Client: What is the target, and where does the binder sit?

Consultant: It is a DUF5615 domain-containing protein. The binder, a nanobody, is modelled against a mostly helical face combining hydrophobic and charged side chains. All structures and binding effects here are computed, not measured, and may be mistaken.

Client: These are the sequences, each numbered sequentially rather than by an antibody scheme.

Target: MTKRKSSRVPDRLTILLDQNVPQAVVSWLKLLKPTWAVFHTGDVGLSGKSDEEVFAWAQQQGAVVVTFDEDFADGRSFPAQRHHGIVRLRVWPTTIEETEQALGRLLSEVTEAELTTSLIIVDRSRIRVRTRPQ

Starting binder: QVQLQESGGGLVQPGGSLRLSCAASGSTFSSLNYGWYRQVPGKERELVATILRFGILIFADSARGRFTISRGNAKNTVYLQMNNLKPEDTAVYYCWSLDFDRNNKVTWGQGTQVTVSS

Predicted complex (target, then binder):
Amino acid sequence: MTKRKSSRVPDRLTILLDQNVPQAVVSWLKLLKPTWAVFHTGDVGLSGKSDEEVFAWAQQQGAVVVTFDEDFADGRSFPAQRHHGIVRLRVWPTTIEETEQALGRLLSEVTEAELTTSLIIVDRSRIRVRTRPQ
Amino acid sequence: QVQLQESGGGLVQPGGSLRLSCAASGSTFSSLNYGWYRQVPGKERELVATILRFGILIFADSARGRFTISRGNAKNTVYLQMNNLKPEDTAVYYCWSLDFDRNNKVTWGQGTQVTVSS
């Protein structure tokens, strides 16, 4: 049996940044992770769409979602076992500086395997990783 | 506008060490993020290491444990210490800076060659 796909199970993560994440983060992440496919909801026709529509796109693309929205990351709305990674940024205020620090810590401390299998909550002082239930 | 000049590249045997320097001029050094990319001819650039303005360090897997990155604010210089060098580390190494406050302006140095060969 031969693998028909051009690469192994993805060399390249797909990241979807929710509308509240500053657009500037796209180019920042591309610099720091040049193999990642990074999109903002504004880039893919999801501006103003419901959380369900954003989540559906992410499921179809196998994308990790990065968001400030607790309801989006809440298991009540989207069961954790059906996502390809969710990063909830729990930092305040939601300035570019706070976003950069939170994402910098994420990139330093969390593996790509954890990103694609987990709900990750990034506070100012800690990162909590909740791996997707079986 | 920030200007970046790399130095410290050269020829080294496997297992050896080199320290690259990236001297920054023409801007506020401490307010920028810095890092190193490398490029093997015919391949895309690869991130090696990043030091964020908040002191957070980010390393590529190929560099983790062998390389360290630091900044000397008094000299406006970013350093990449490369230890236990392997032939696979042969590349042109580029310093870069990112100014989040100026619309994600990225500046690249001109590169310094590192060659690891027996």

The starting binder is our first reference, the best design so far. Does editing it with Leu98Ile improve binding?

Consultant: No, predicted binding is on a par. Either side chain at this CDR3 position rests against the target's Trp28 and Leu31, so the two hydrophobic shapes seem interchangeable. The reference keeps leucine.

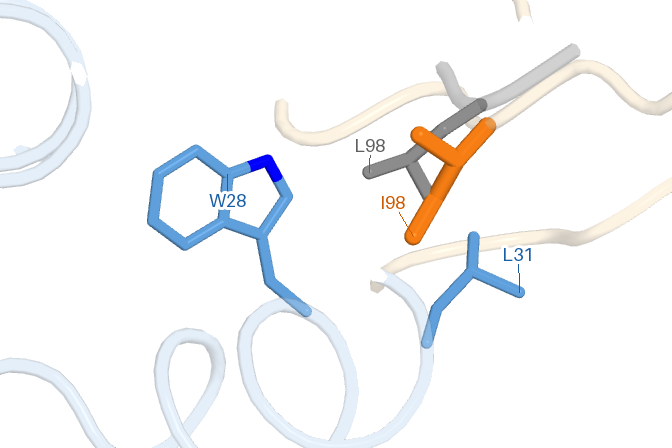
Leu98Ile beside the target's Trp28 and Leu31, with the old side chain gray, the new orange and target residues blue. The close-ups each come from a single predicted structure, whose polar contacts are dashed; the text counts only contacts that most of the models share.

Client: With Ile58Thr, does the binder become less sticky?

Consultant: Yes, far less sticky in the prediction. In CDR2, Ile58 lies against the target's Leu107 and Ser108. Smaller, polar threonine makes no lasting contact, and neighboring Leu57 loses its backbone hydrogen bond to Ser108. Isoleucine probably anchors this stretch, and it stays.

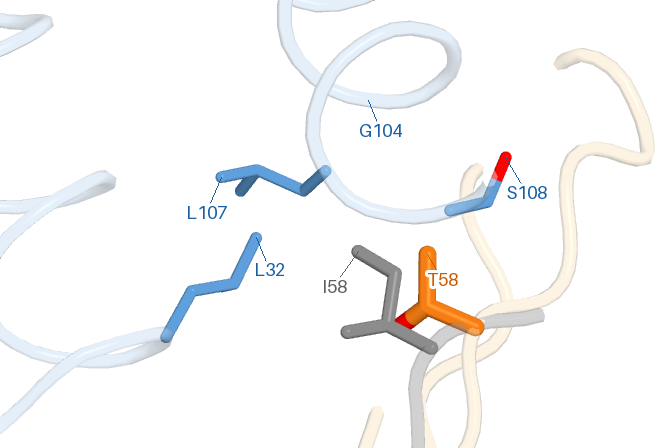
Ile58Thr with the target's Leu107 and Ser108.

Client: Do Leu98Ala, Phe100Ile and Val106Tyr together damage the interface?

Consultant: Yes, predicted binding suffers. Ala98 loses the target's Trp28 and Leu31, while Ile100 keeps only Ile96 from phenylalanine's broad footprint. Tyr106 meets Leu31 more fully than valine, apparently without compensating. No single edit can be blamed, and none is kept.

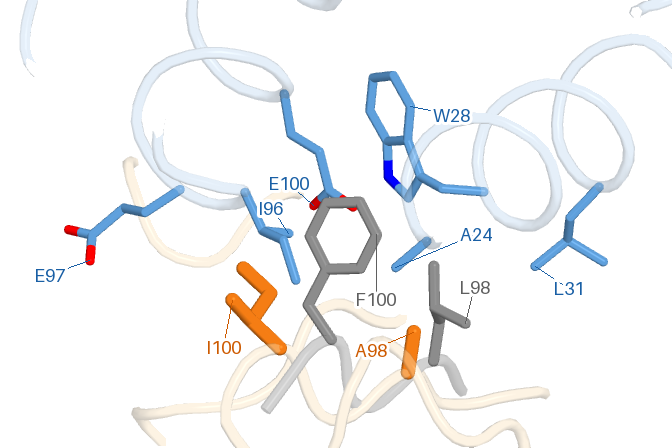
Leu98Ala and Phe100Ile near the target's Trp28, Leu31 and Ile96.

Client: Does combining Thr50Leu, Leu98Asp and Asn104Thr improve on the reference?

Consultant: No, predicted binding declines sharply, with no reliable pose. In the reference, Thr50 touches the target's Leu32, and Asn104 hydrogen-bonds to Ala24 and Ser27. Placing charge where Leu98 covers hydrophobic surface could be costly, though the effects are inseparable.

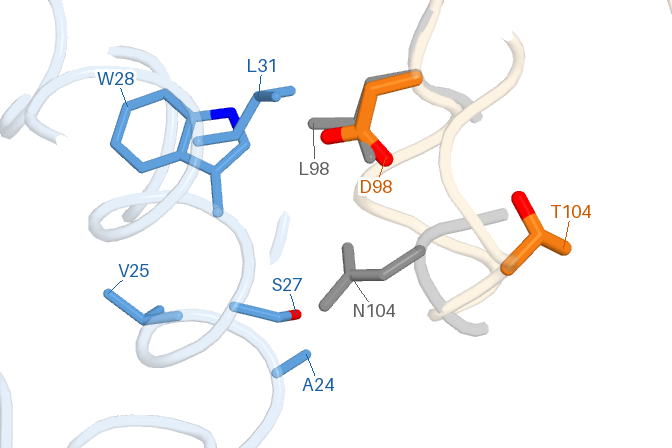
Leu98Asp and Asn104Thr laid onto the reference pose, near the target's Ala24, Ser27, Trp28 and Leu31.

Client: Is the Asn33Asp design less sticky?

Consultant: No, it is predicted to be stickier, and becomes the reference. This CDR1 residue switches its hydrogen bond from the target's Glu100 to Trp28, whose ring NH suits a carboxylate. That may outweigh the like charge of nearby Glu100. The binder's Val106 also settles against Leu31, while Phe100 loses several contacts.

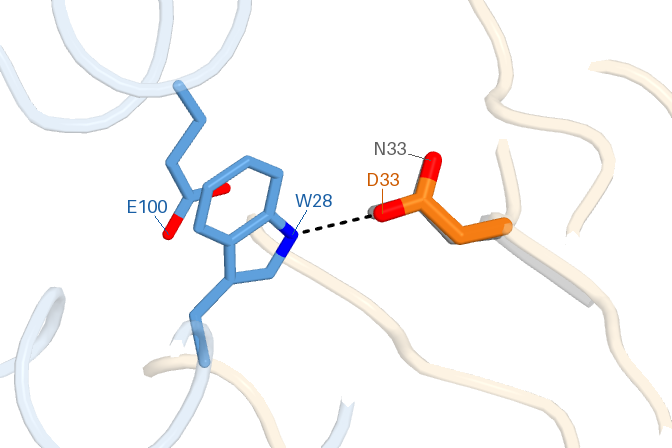
Asn33Asp with the target's Trp28 and Glu100.

Client: Do Ile56Thr, Leu98Glu and Asn104Asp harm the interface?

Consultant: Yes, predicted binding suffers badly, and the binder adopts a different pose. Thr56 hydrogen-bonds to the target's Glu109, Glu98 leaves Trp28 and Leu31 for a salt bridge with Arg126, and Asp104 loses asparagine's hydrogen bonds. The new polar contacts seem poor substitutes, so the reference stands.

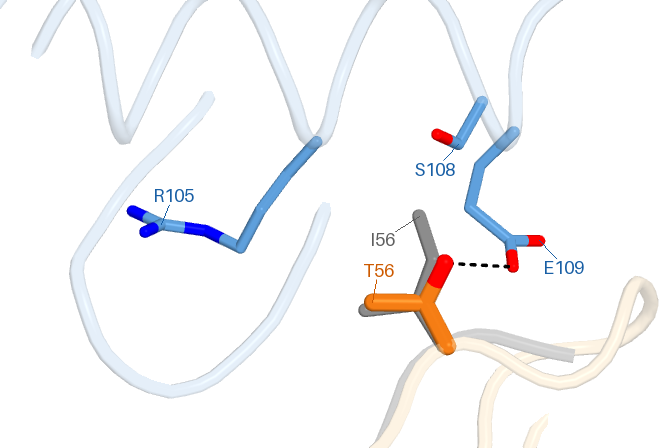
Ile56Thr near the target's Arg105 and Glu109, with the old binder laid onto the new pose.

Client: Does Leu52Tyr improve binding?

Consultant: No, predicted binding falls steeply, and no dependable pose emerges. In CDR2, Leu52 rests on the target's Trp28. Tyrosine may be too bulky there, so leucine stays.

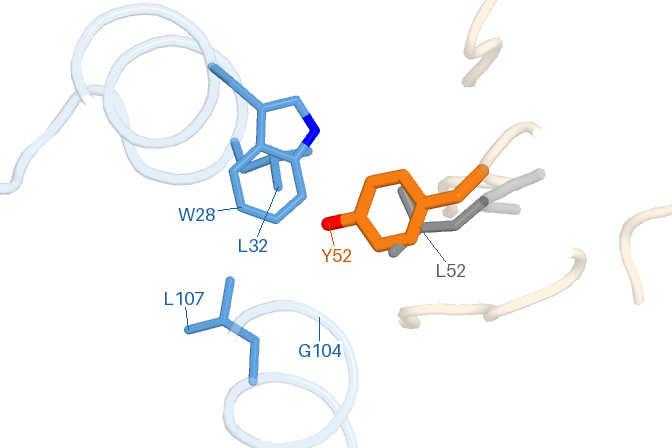
Leu52Tyr with the target's Trp28, Leu32 and Leu107.

Client: Does Thr50Phe make the binder less sticky?

Consultant: Yes, the prediction is less sticky. Both side chains touch the target's Leu32, but with phenylalanine the framework's Leu47 loses Leu32, and Tyr37 stops resting on Leu31. The ring seems to displace its neighbors despite some new contacts, so threonine stays.

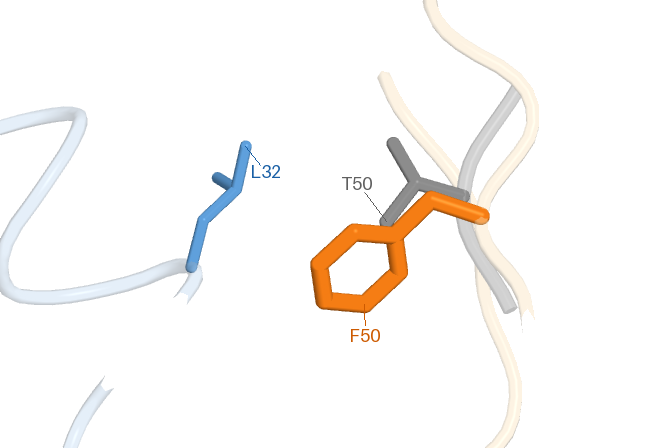
Thr50Phe beside the target's Leu32.

Client: Does Phe54Tyr damage the interface?

Consultant: No, predicted binding holds. Phenylalanine in CDR2 touches the target's Glu97, Glu100 and Gln101, while tyrosine keeps only Gln101. Those glutamate contacts therefore look dispensable. The reference is unchanged.

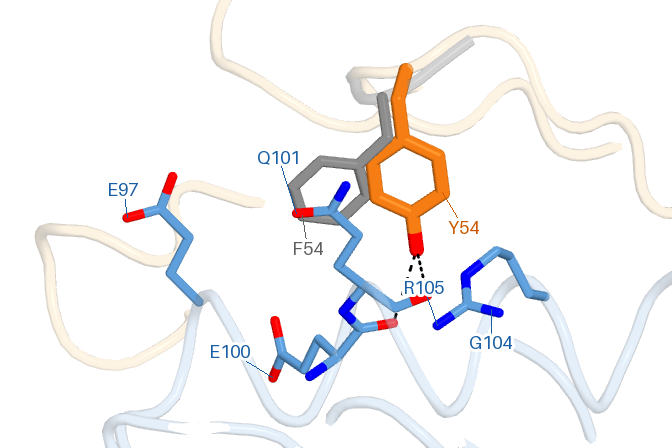
Phe54Tyr near the target's Glu97, Glu100 and Gln101.

Client: Do Arg53Tyr, Leu98Asn and Phe100Ala improve on the reference?

Consultant: No, predicted binding drops greatly. Position 53 trades a salt bridge with the target's Glu100 for a hydrogen bond to Gln101. Asn98 only grazes Trp28 and Leu31, and Ala100 loses Glu97. Charge pairing and hydrophobic cover vanish together, so either could matter.

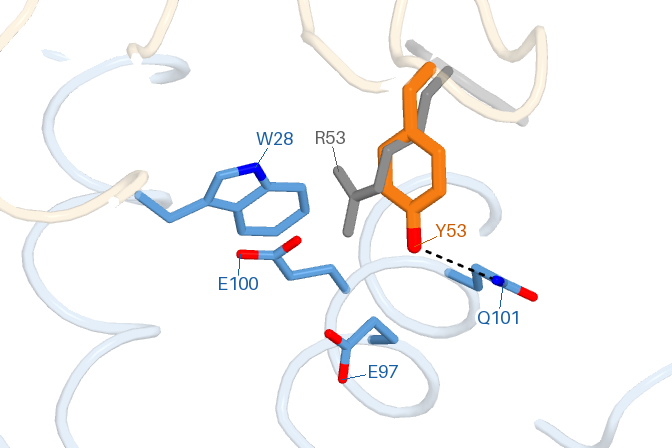
Arg53Tyr with the target's Glu100 and Gln101.

Client: With Asp101Glu, is the binder less sticky?

Consultant: No, it is modelled as stickier, and becomes the reference. Neither residue at this CDR3 position touches the target steadily. Elsewhere, the binder's Leu47 gains the target's Pro34, while Val106 loses Leu31. These contacts do not explain the gain.

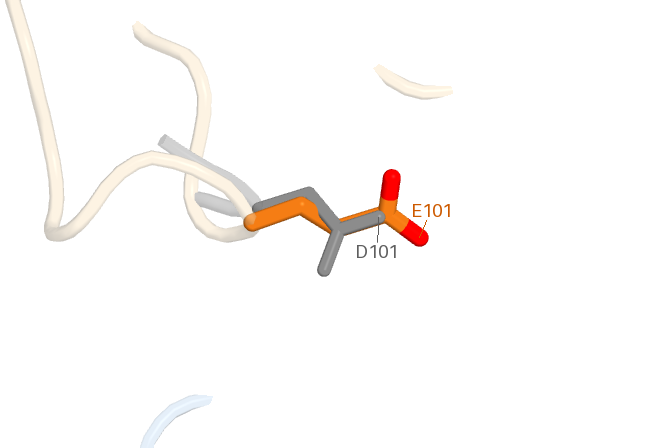
Asp101Glu, with no target residue close enough to draw.

Client: Do Thr50Arg, Leu52Gln and Leu98Phe damage the interface?

Consultant: Yes, predicted binding suffers severely, leaving no trustworthy pose. The original residues cover the target's Trp28, Leu31 and Leu32. Charge, polarity and extra bulk arriving together plausibly disrupt that hydrophobic patch. The reference stands.

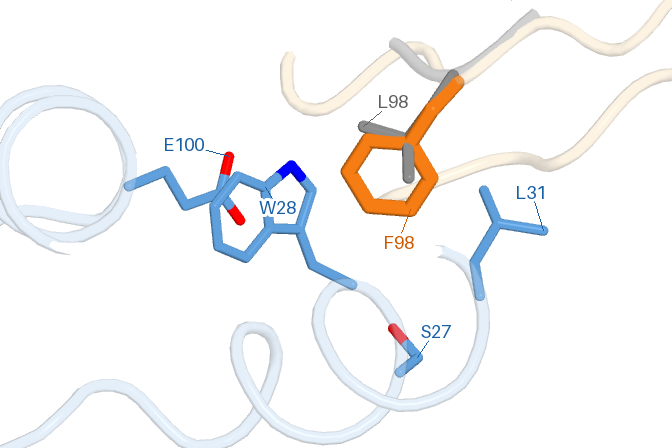
Leu98Phe laid onto the reference pose, near the target's Trp28 and Leu31.

Client: Is binding improved by Asp33Tyr, Leu57Thr and Leu98Phe?

Consultant: No, it is predicted to decline sharply. Tyr33 hydrogen-bonds to the target's Glu100 instead of Trp28, Phe98 adds Ser27 to leucine's contacts, and position 57 still only brushes Ser108. The binder's Tyr37 loses Pro34. Two larger rings may crowd the site, although neither is isolated here.

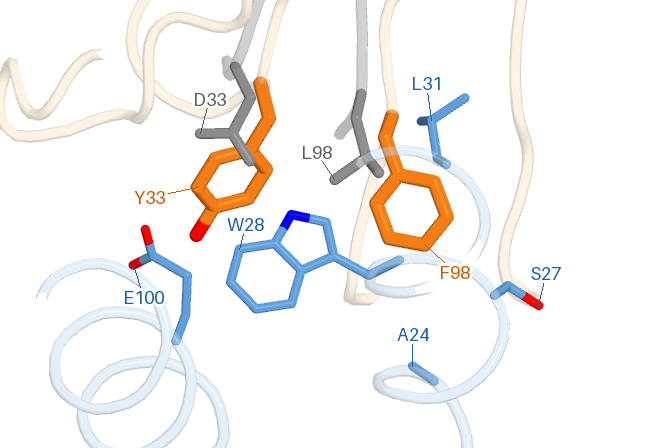
Asp33Tyr and Leu98Phe near the target's Ser27, Trp28, Leu31 and Glu100.

Client: Does Trp96Val leave the binder less sticky?

Consultant: Yes, much less sticky by prediction. In CDR3, Trp96 spans the target's Leu31 and Leu32, whereas valine holds neither. The binder's Asp33 also loses its bond to Trp28. Hydrophobicity without reach seems insufficient, so tryptophan stays.

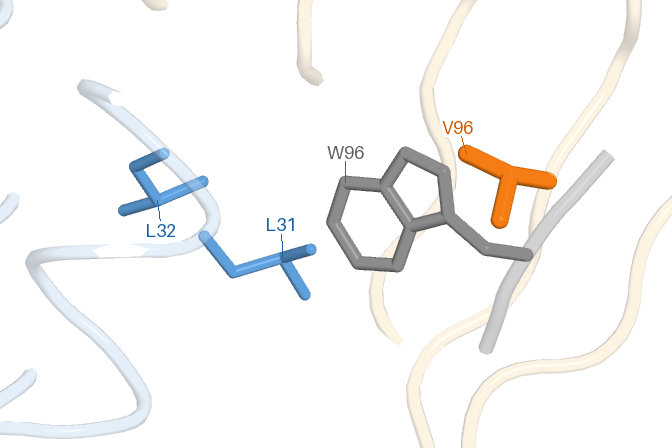
Trp96Val with the target's Leu31 and Leu32.

Client: Do Asp33Tyr, Thr50Ile and Ile56His hurt the interface?

Consultant: Yes, binding is expected to suffer heavily, and the pose is unresolved. The edits remove the aspartate bonded to the target's Trp28, enlarge the residue beside Leu32, and put a polar ring where isoleucine meets Gly104 and Arg105. Any could contribute, and none is kept.

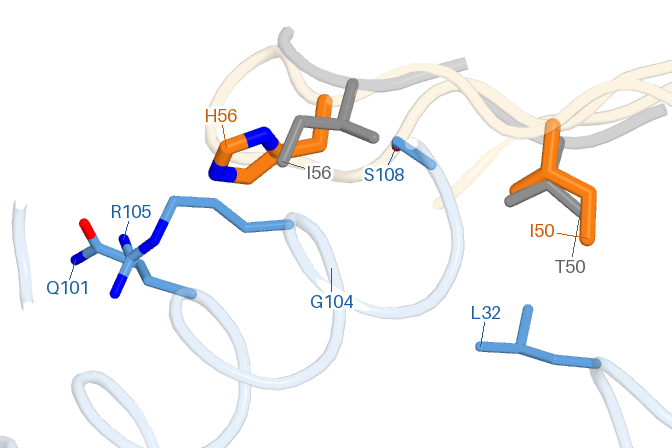
Thr50Ile and Ile56His near the target's Leu32, Gly104 and Arg105.

Client: Do Phe54Ser, Phe100Ile and Asn104Gln improve binding?

Consultant: Yes, predicted binding improves, making this the reference. Ile100 meets the target's Trp28, Ile96 and Glu100, where phenylalanine touches only Glu97. Ser54 keeps Gln101, and Gln104 keeps Ala24 but loses asparagine's hydrogen bonds. The binder's Glu101 reaches Ile96, and Leu57 regains its bond to Ser108. Better seating may explain it, but the credit belongs to the combination.

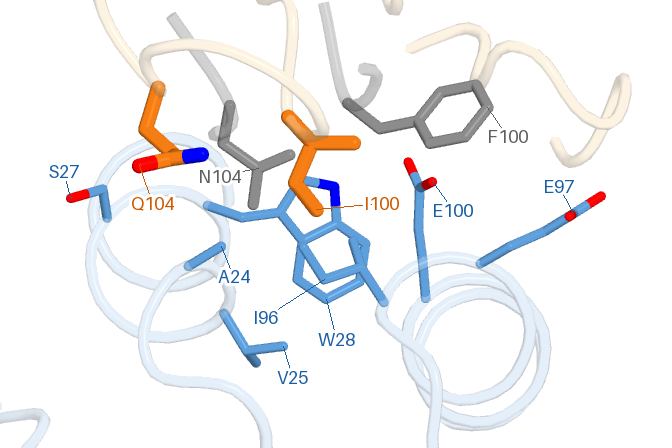
Phe100Ile and Asn104Gln near the target's Ala24, Trp28, Ile96 and Glu100.

Client: Is the Thr50Tyr design less sticky?

Consultant: Yes, in the prediction. Tyrosine keeps the target's Leu32 and hydrogen-bonds to Trp28, but the binder's Asp33 loses its own bond there, while Leu98 and Trp108 lose Leu31. Again, bulk at position 50 seems to unsettle neighbors.

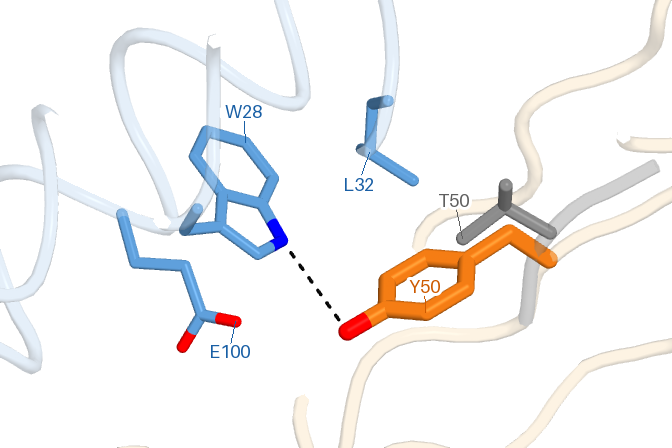
Thr50Tyr with the target's Trp28 and Leu32.

Client: Which design is best overall?

Consultant: The one carrying Asn33Asp, Phe54Ser, Phe100Ile, Asp101Glu and Asn104Gln. Its predicted binding is far better than the start's, with a confidently modelled interface.

Final binder: QVQLQESGGGLVQPGGSLRLSCAASGSTFSSLDYGWYRQVPGKERELVATILRSGILIFADSARGRFTISRGNAKNTVYLQMNNLKPEDTAVYYCWSLDIERNQKVTWGQGTQVTVSS

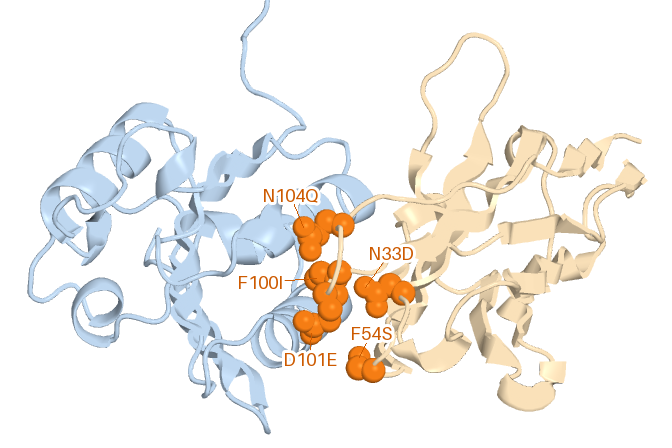
The final complex, with the target pale blue, the binder pale orange and changed side chains as orange spheres.

Client: So what does this target want from a binder?

Consultant: The predictions favor close hydrophobic cover of the target's Trp28, Leu31 and Leu32. On the binder, that means a large ring at Trp96, leucine at 52, leucine or isoleucine at 98, and compact threonine at 50, supported by framework Tyr37, Leu47 and Trp108. They also favor Ile58 against the target's Leu107 and Ser108.

Among polar contacts, they favor Asp33 bonding to Trp28, and the best design retains Arg53 paired with the target's Glu100. Binder position 54 needs no ring, Glu101 is preferred for unclear reasons, and Ile100 and Gln104 are supported only in combination.

They argue against aromatic bulk at 50 or 52 and against shrinking 58 or 96. Small, polar or charged residues at 98 also look risky, though they appear only alongside other edits.